The target is the intracellular proteinase inhibitor BsuPI domain-containing protein from Gemmatimonas.

Target sequence, possibly a single domain: MTTIAKLFPLIALGFAACRSATEVSSPLDISLWLSATSAAQPATIDVEVTVVNRDSRVVQTADPRSYACFPPYHVSDAFGRTVELPGRICAAIAFAPIQLAPGARVVIRDRWALDASDRDRGSLPVDAGQYRVRARVFGAEQERVSAPITVTVRR

Starting minibinder: MKSLKEKRYEKYKKQKDEMRKQVEEKIKELKKKGGSDEVKSNIKFQKRFFGFNMKELEKQIKRYA

Predicted structure:
Amino acid sequence: MTTIAKLFPLIALGFAACRSATEVSSPLDISLWLSATSAAQPATIDVEVTVVNRDSRVVQTADPRSYACFPPYHVSDAFGRTVELPGRICAAIAFAPIQLAPGARVVIRDRWALDASDRDRGSLPVDAGQYRVRARVFGAEQERVSAPITVTVRR
Amino acid sequence: MKSLKEKRYEKYKKQKDEMRKQVEEKIKELKKKGGSDEVKSNIKFQKRFFGFNMKELEKQIKRYA
């Protein structure tokens, strides 16, 4: 094209640059592991949440002990409603955040007894059905969540 | 004799009060360290995490009220 008005080819070639410009920075990589994805009650599922610093700089995340009162995961039912987990007896301590060096990780271990909070009993088993479990952790700037894992609870 | 509901209510109210005290003291300590970007980031983290914990504790308090 001999004319200086080459805006049309530049626009077409620009979507490669636009794709690169839309990259989202994600300094913490959050993964969830469950010891089972199907269980008959009564049962307890082990939960592991792994937080990896993917940045080249030190980043902050919550100390694993900060999850003593409220776990590092969230459960919802088949209708997307939150399963209110039983409250925990814990020391209400405000731990300082930990520093994660580049490539470092921390593992937070917990459990879910396939139960929900109950006003009269403290907790009761959840109904049989499908539930979605997500890791939920607090990084430097915001809450971070994992992709869900479906857990099938049977009678 | 206190019911299970009353015992849980009192326990969660105590946890809320203790958490508030500890976070307030932590923020005071951080402010004494000065205004570095790292200290400012730590203060923001403490406030955000405290806000989340307070919401969760208030849910429990309301549930057992």

All structures and binding changes described here are computational predictions, not measurements.

## Trial 1: Positions 46 and 60

The starting minibinder, the first parent sequence, receives Gln46 to Arg and Gln60 to Lys. Both lie in its second helix, where Gln46 hydrogen-bonds to the backbone of target Phe95 and Gln60 grazes target Leu85, Gly87 and Ser117. The predicted effect on binding is strongly unfavorable. The variant cannot be placed reliably on the target. Losing the backbone bond may contribute, but neither mutation is tested alone.

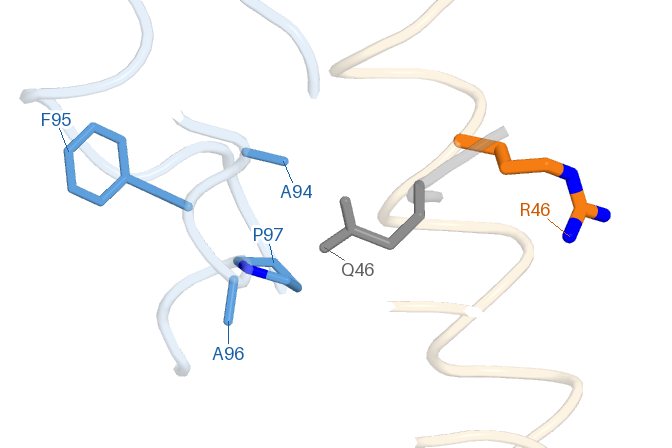
Gln46 to Arg, overlaid on the parent's pose near target Phe95 and Pro97, with the old side chain gray, the new one orange and target residues blue. The close-ups each come from a single predicted structure, whose polar contacts are dashed; the text follows the consensus of the predictions, so the two can differ.

## Trial 2: Position 55

Lys55 to Arg changes a second-helix residue that has no stable contact with the target. Predicted affinity stays about the same, and the parent sequence is kept. Arginine makes no lasting contact either, which probably explains why the exchange matters so little.

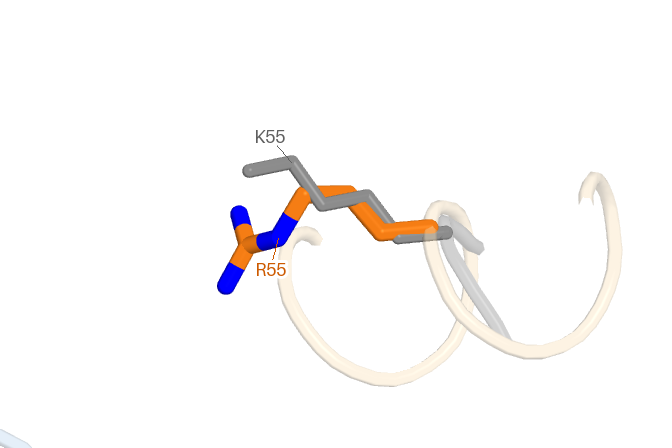
Lys55 to Arg, with no target residue near enough to draw.

## Trial 3: Positions 22, 49 and 64

The mutations are Gln22 to Asn, Phe49 to Gly and Tyr64 to His. In the first helix, Gln22 rests against target Ile93. In the second, Phe49 contacts target Ala62, Ser66 and Phe138, while Tyr64 lies against target Arg119 and hydrogen-bonds to the Asp118 backbone. The modelled complex is likely looser than the parent's, and its arrangement is uncertain. Glycine removes an interface ring and tends to destabilize helices, making it a plausible but unproven cause.

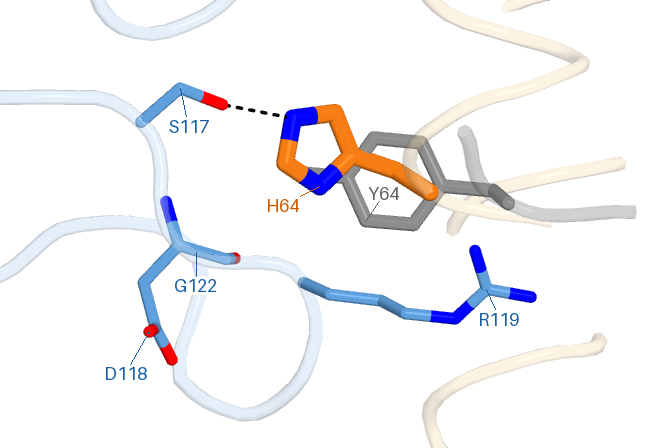
Tyr64 to His beside target Ser117, Asp118, Arg119 and Gly122.

## Trial 4: Positions 46, 52 and 63

This trial combines Gln46 to Gly, Phe52 to Leu and Arg63 to Asn, all in the second helix. Gln46 bonds to the target Phe95 backbone, and Phe52 touches target Phe138. Arg63 forms a salt bridge with target Glu84 and also contacts Ser117 and Arg119. The computed effect on binding is severely unfavorable, and no dependable complex emerges. A hydrogen-bonding side chain, an aromatic ring and a charge disappear together, so their costs cannot be separated.

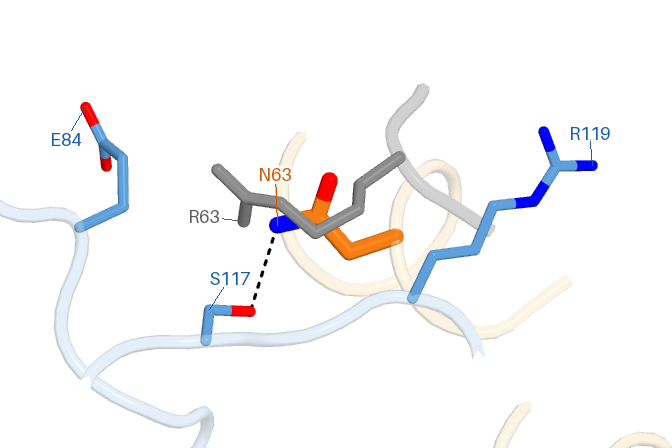
Arg63 to Asn beside target Glu84, Ser117 and Arg119.

## Trial 5: Position 12

Tyr12 to Phe removes a hydroxyl group from the first helix. The tyrosine lies against target Gly87 and hydrogen-bonds to its backbone. Predicted affinity goes up, and this variant becomes the parent sequence.

Phe12 keeps the contact with Gly87 without the hydrogen bond. Binder Tyr64 gains a bond to the target Gly122 backbone, while binder Arg63 gains one to target Ser117 but loses its Glu84 salt bridge and its backbone bond to Arg119. The ring alone may settle better against this loop, since a hydroxyl's bond does not always repay the cost of shedding water.

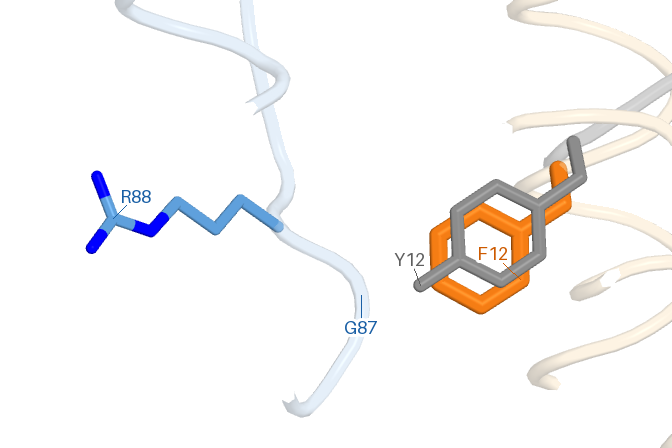
Tyr12 to Phe beside target Gly87 and Arg88.

## Trial 6: Positions 52 and 57

Phe52 to Tyr and Leu57 to Met alter second-helix residues that both touch target Phe70. Phe52 also meets target Arg136 and Phe138. The modelled complex is likely about as tight as before, so the parent sequence stands. Tyr52 hydrogen-bonds to target Arg136, and Met57 shifts to target Cys69. The new contacts may simply offset the lost aromatic packing.

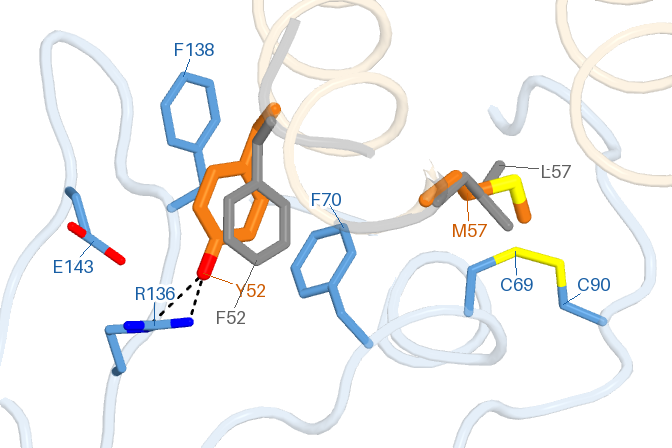
Phe52 to Tyr and Leu57 to Met near target Cys69, Phe70, Arg136 and Phe138.

## Trial 7: Position 49

Phe49 to His places a smaller, more polar ring against target Ser66 and Phe138. The predicted effect on binding is negligible, and the mutation is not retained. Histidine preserves both contacts, suggesting that a flat ring suffices here even when it is less hydrophobic.

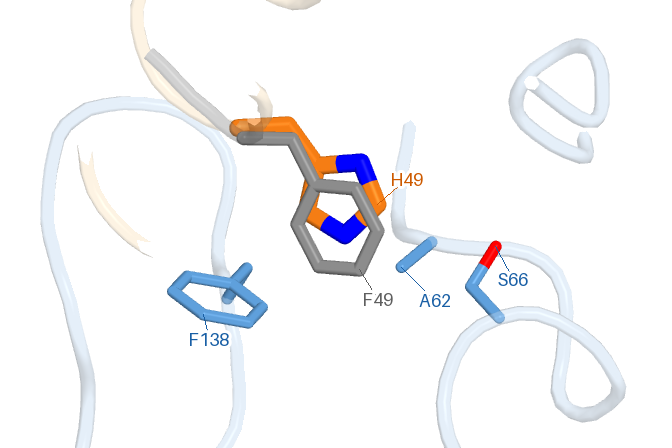
Phe49 to His beside target Ala62, Ser66 and Phe138.

## Trial 8: Positions 4, 11 and 41

The mutations are Leu4 to Asp, Lys11 to Tyr and Ser41 to Thr. In the first helix, Leu4 touches target Arg121 and Lys11 touches target Ile89. In the second, Ser41 hydrogen-bonds to target Gln60. Predicted affinity goes down. Tyr11 keeps the Ile89 contact and bonds to the target Cys90 backbone, but Asp4 disengages and Thr41 only brushes target Gln60. These losses may outweigh the added bond.

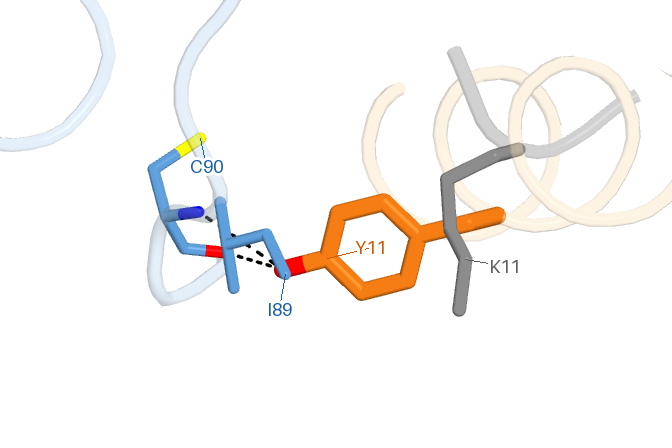
Lys11 to Tyr beside target Ile89 and Cys90.

## Trial 9: Positions 4, 12 and 15

Leu4 to Glu, Phe12 to Trp and Gln15 to Tyr all fall in the first helix. Leu4 contacts target Arg121, Phe12 contacts target Gly87, and Gln15 lies against target Cys90 while bonding to the Arg88 backbone. The complex is expected to be looser than the parent's.

The larger rings both reach target Ile89, and Tyr15 bonds to the Cys90 backbone. Glu4, however, leaves Arg121 and merely skims target Asp120. Both acidic replacements at position 4 thus lose the Arg121 contact, hinting that nonpolar packing suits this spot better than an opposite charge.

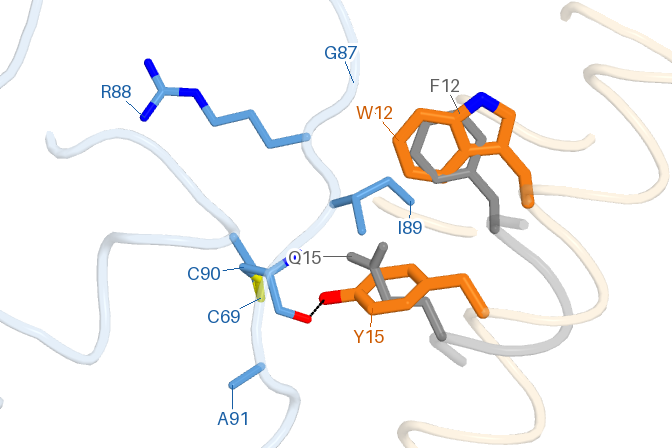
Gln15 to Tyr and Phe12 to Trp along target Gly87 to Ala91.

## Trial 10: Positions 4, 5 and 15

This first-helix trial introduces Leu4 to Val, Lys5 to Arg and Gln15 to Asn. Leu4 meets target Arg121, Lys5 sits near the similarly charged target Arg119, and Gln15 engages target Arg88 and Cys90. The predicted effect on binding is favorable, and all three mutations enter the parent sequence.

Val4 retains the Arg121 contact, Arg5 now lies against Arg119, and Asn15 touches the target only lightly. Binder Phe12 also reaches target Arg88, and binder Ala65 forms a backbone bond to Arg119. Arginines can stack despite their like charges, which may help, but no single mutation can be credited.

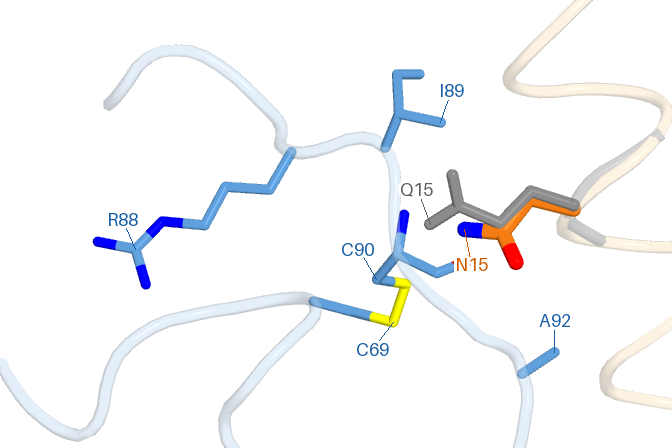
Gln15 to Asn near target Cys69, Arg88, Ile89, Cys90 and Ala92.

## Trial 11: Positions 22 and 53

Gln22 to Ala shortens a first-helix residue touching target Ala92, and Asn53 to His enlarges a second-helix residue that just reaches target Phe70. Predicted affinity rises, and the pair is carried into the parent sequence.

Ala22 still meets Ala92, while His53 lies against target Cys69 and Phe70. Binder Met19 gains contact with target Ile93, and binder Arg48 forms a salt bridge with target Glu141. The ring may fill space that asparagine left open, and alanine may stabilize its helix, though their contributions are not separated.

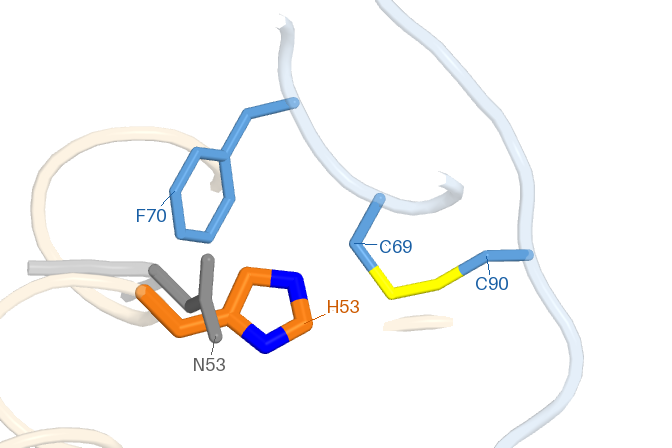
Asn53 to His near target Cys69, Phe70 and Cys90.

## Trial 12: Positions 42, 52 and 64

The second helix receives Asn42 to Leu, Phe52 to Val and Tyr64 to Trp. Asn42 grazes target Ala96 and Pro97, and Phe52 contacts target Phe70 and Glu143. Tyr64 lies against target Arg119 and hydrogen-bonds to Ser117 and the Gly122 backbone. The modelled complex is likely far looser, with no trustworthy binding position. Valine may be too short to replace the ring at 52, and tryptophan lacks tyrosine's hydroxyl. Either could contribute.

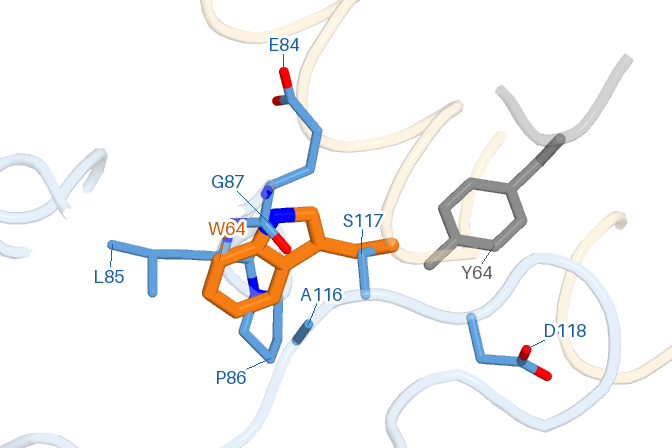
Tyr64 to Trp, overlaid on the parent's pose near target Glu84 to Gly87 and Ala116 to Asp118.

## Trial 13: Positions 5, 12 and 15

The first-helix mutations are Arg5 to Asp, Phe12 to Trp and Asn15 to Asp. Arg5 lies against target Arg119, Phe12 covers target Gly87 to Ile89, and Asn15 touches Ile89 and bonds to the target Cys90 backbone. The computed effect on binding is strongly unfavorable, and the binder's placement is unresolved. Aspartate forms helices poorly and lacks asparagine's side-chain hydrogen-bond donor. Trp12 also appeared in the unfavorable trial 9, though never alone.

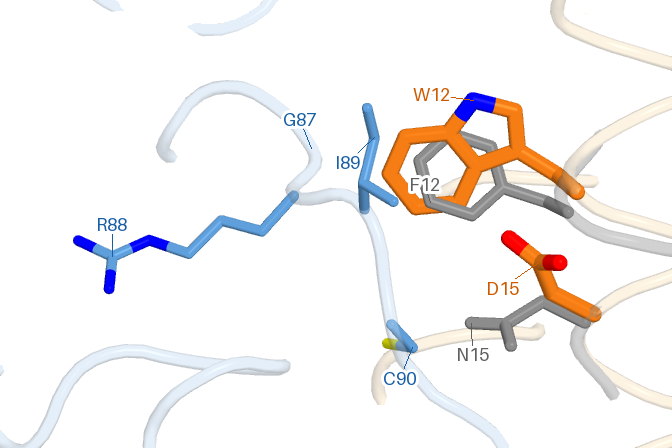
Phe12 to Trp and Asn15 to Asp along target Gly87 to Cys90.

## Trial 14: Positions 5, 15 and 63

This trial combines Arg5 to Glu, Asn15 to Ala and Arg63 to Ile. Arg5 contacts target Arg119, and Asn15 engages target Ile89 and Cys90. Arg63 again forms its salt bridge with target Glu84 and bonds to Ser117 and Arg119. Predicted affinity is essentially unchanged, and the parent sequence remains.

Glu5 still meets Arg119, although near the negative target Asp120, and Ala15 scarcely reaches Ile89. Ile63 keeps contact with Glu84 and the backbone bond to Arg119. Binder Gln60 gains bonds to the backbone of target Leu85 and Gly87, perhaps compensating for the lost polar interactions.

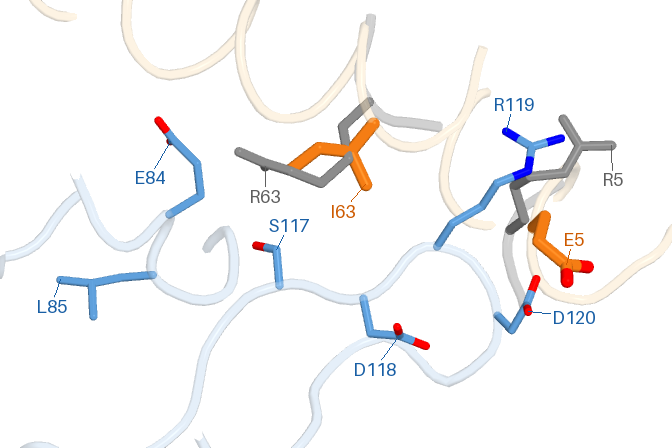
Arg63 to Ile and Arg5 to Glu near target Glu84, Leu85 and Ser117 to Asp120.

## Trial 15: Positions 11 and 46

Lys11 to Leu changes a contact with target Ile89, and Gln46 to Trp replaces the residue bonded to the target Phe95 backbone. The complex is predicted to be much looser than the parent's. Leu11 still touches Ile89, and Trp46 spreads across target Ala94 to Pro97 without the hydrogen bond. Binder Phe12 and Asn15 both lose Ile89, suggesting that the broader local contact comes with a poorer fit elsewhere.

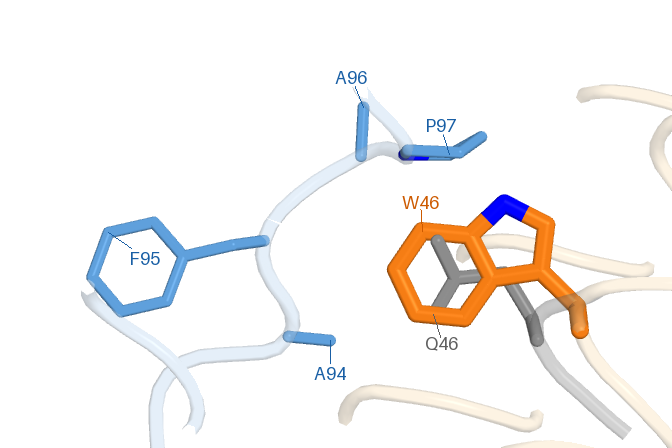
Gln46 to Trp beside target Ala94 to Pro97.

## Trial 16: Positions 45, 46 and 52

The second helix receives Phe45 to Met, Gln46 to Met and Phe52 to Trp. Phe45 contacts target Ala62, Pro97 and Phe138, Gln46 bonds to the target Phe95 backbone, and Phe52 meets target Phe70 and Glu143. The predicted effect on binding is unfavorable. Met45 reaches more widely but loses Phe138, while Trp52 touches Phe70 and Phe138. Met46 rests against Phe95 without hydrogen-bonding, a loss that may contribute here as in trial 15.

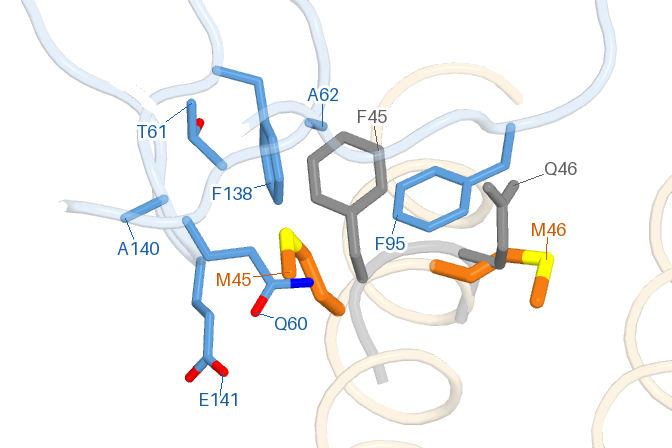
Phe45 to Met and Gln46 to Met near target Gln60 to Ala62, Phe95, Phe138 and Ala140.

## The resulting binder

The best design comes from trial 11 and carries Leu4 to Val, Lys5 to Arg, Tyr12 to Phe, Gln15 to Asn, Gln22 to Ala and Asn53 to His. It is predicted to bind far better than the starting minibinder, with a confidently modelled interface.

Final sequence: MKSVREKRYEKFKKNKDEMRKAVEEKIKELKKKGGSDEVKSNIKFQKRFFGFHMKELEKQIKRYA

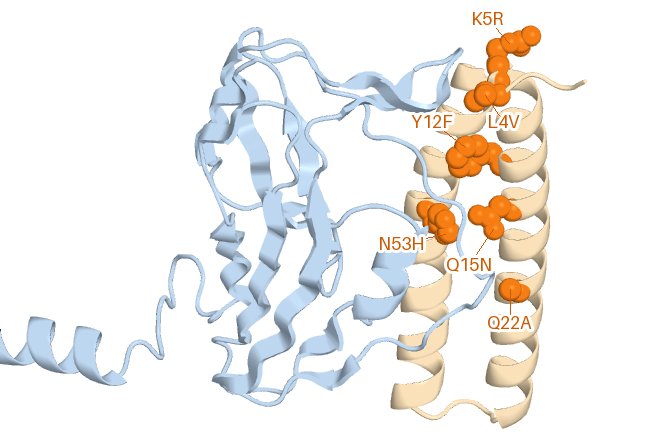
The final complex, with the target pale blue, the binder pale orange and the mutated side chains as orange spheres.

Along the target loop from Gly87 to Ala94, the predictions favor phenylalanine at binder position 12, the only improvement traced to a single mutation, accompanied by Asn15, Met19 and Ala22. They favor rings at binder positions 45, 49, 52 and 53 against the surface around target Ala62, Phe70 and Phe138, with histidine tolerated at 49.

Among polar contacts, the predictions most consistently favor binder Gln46 bonded to the target Phe95 backbone, since every variant replacing it fares worse. Near target Ser117 to Gly122, they favor Tyr64 and a nonpolar residue at position 4. Binder Arg48, Glu56, Lys59 and Arg63 complement target charges, although the Arg63 salt bridge appears replaceable.

Acidic residues at position 4, tryptophan at 12, glycine at 49 and aliphatic residues at 52 are best avoided, with the caution that each was tested only alongside other mutations.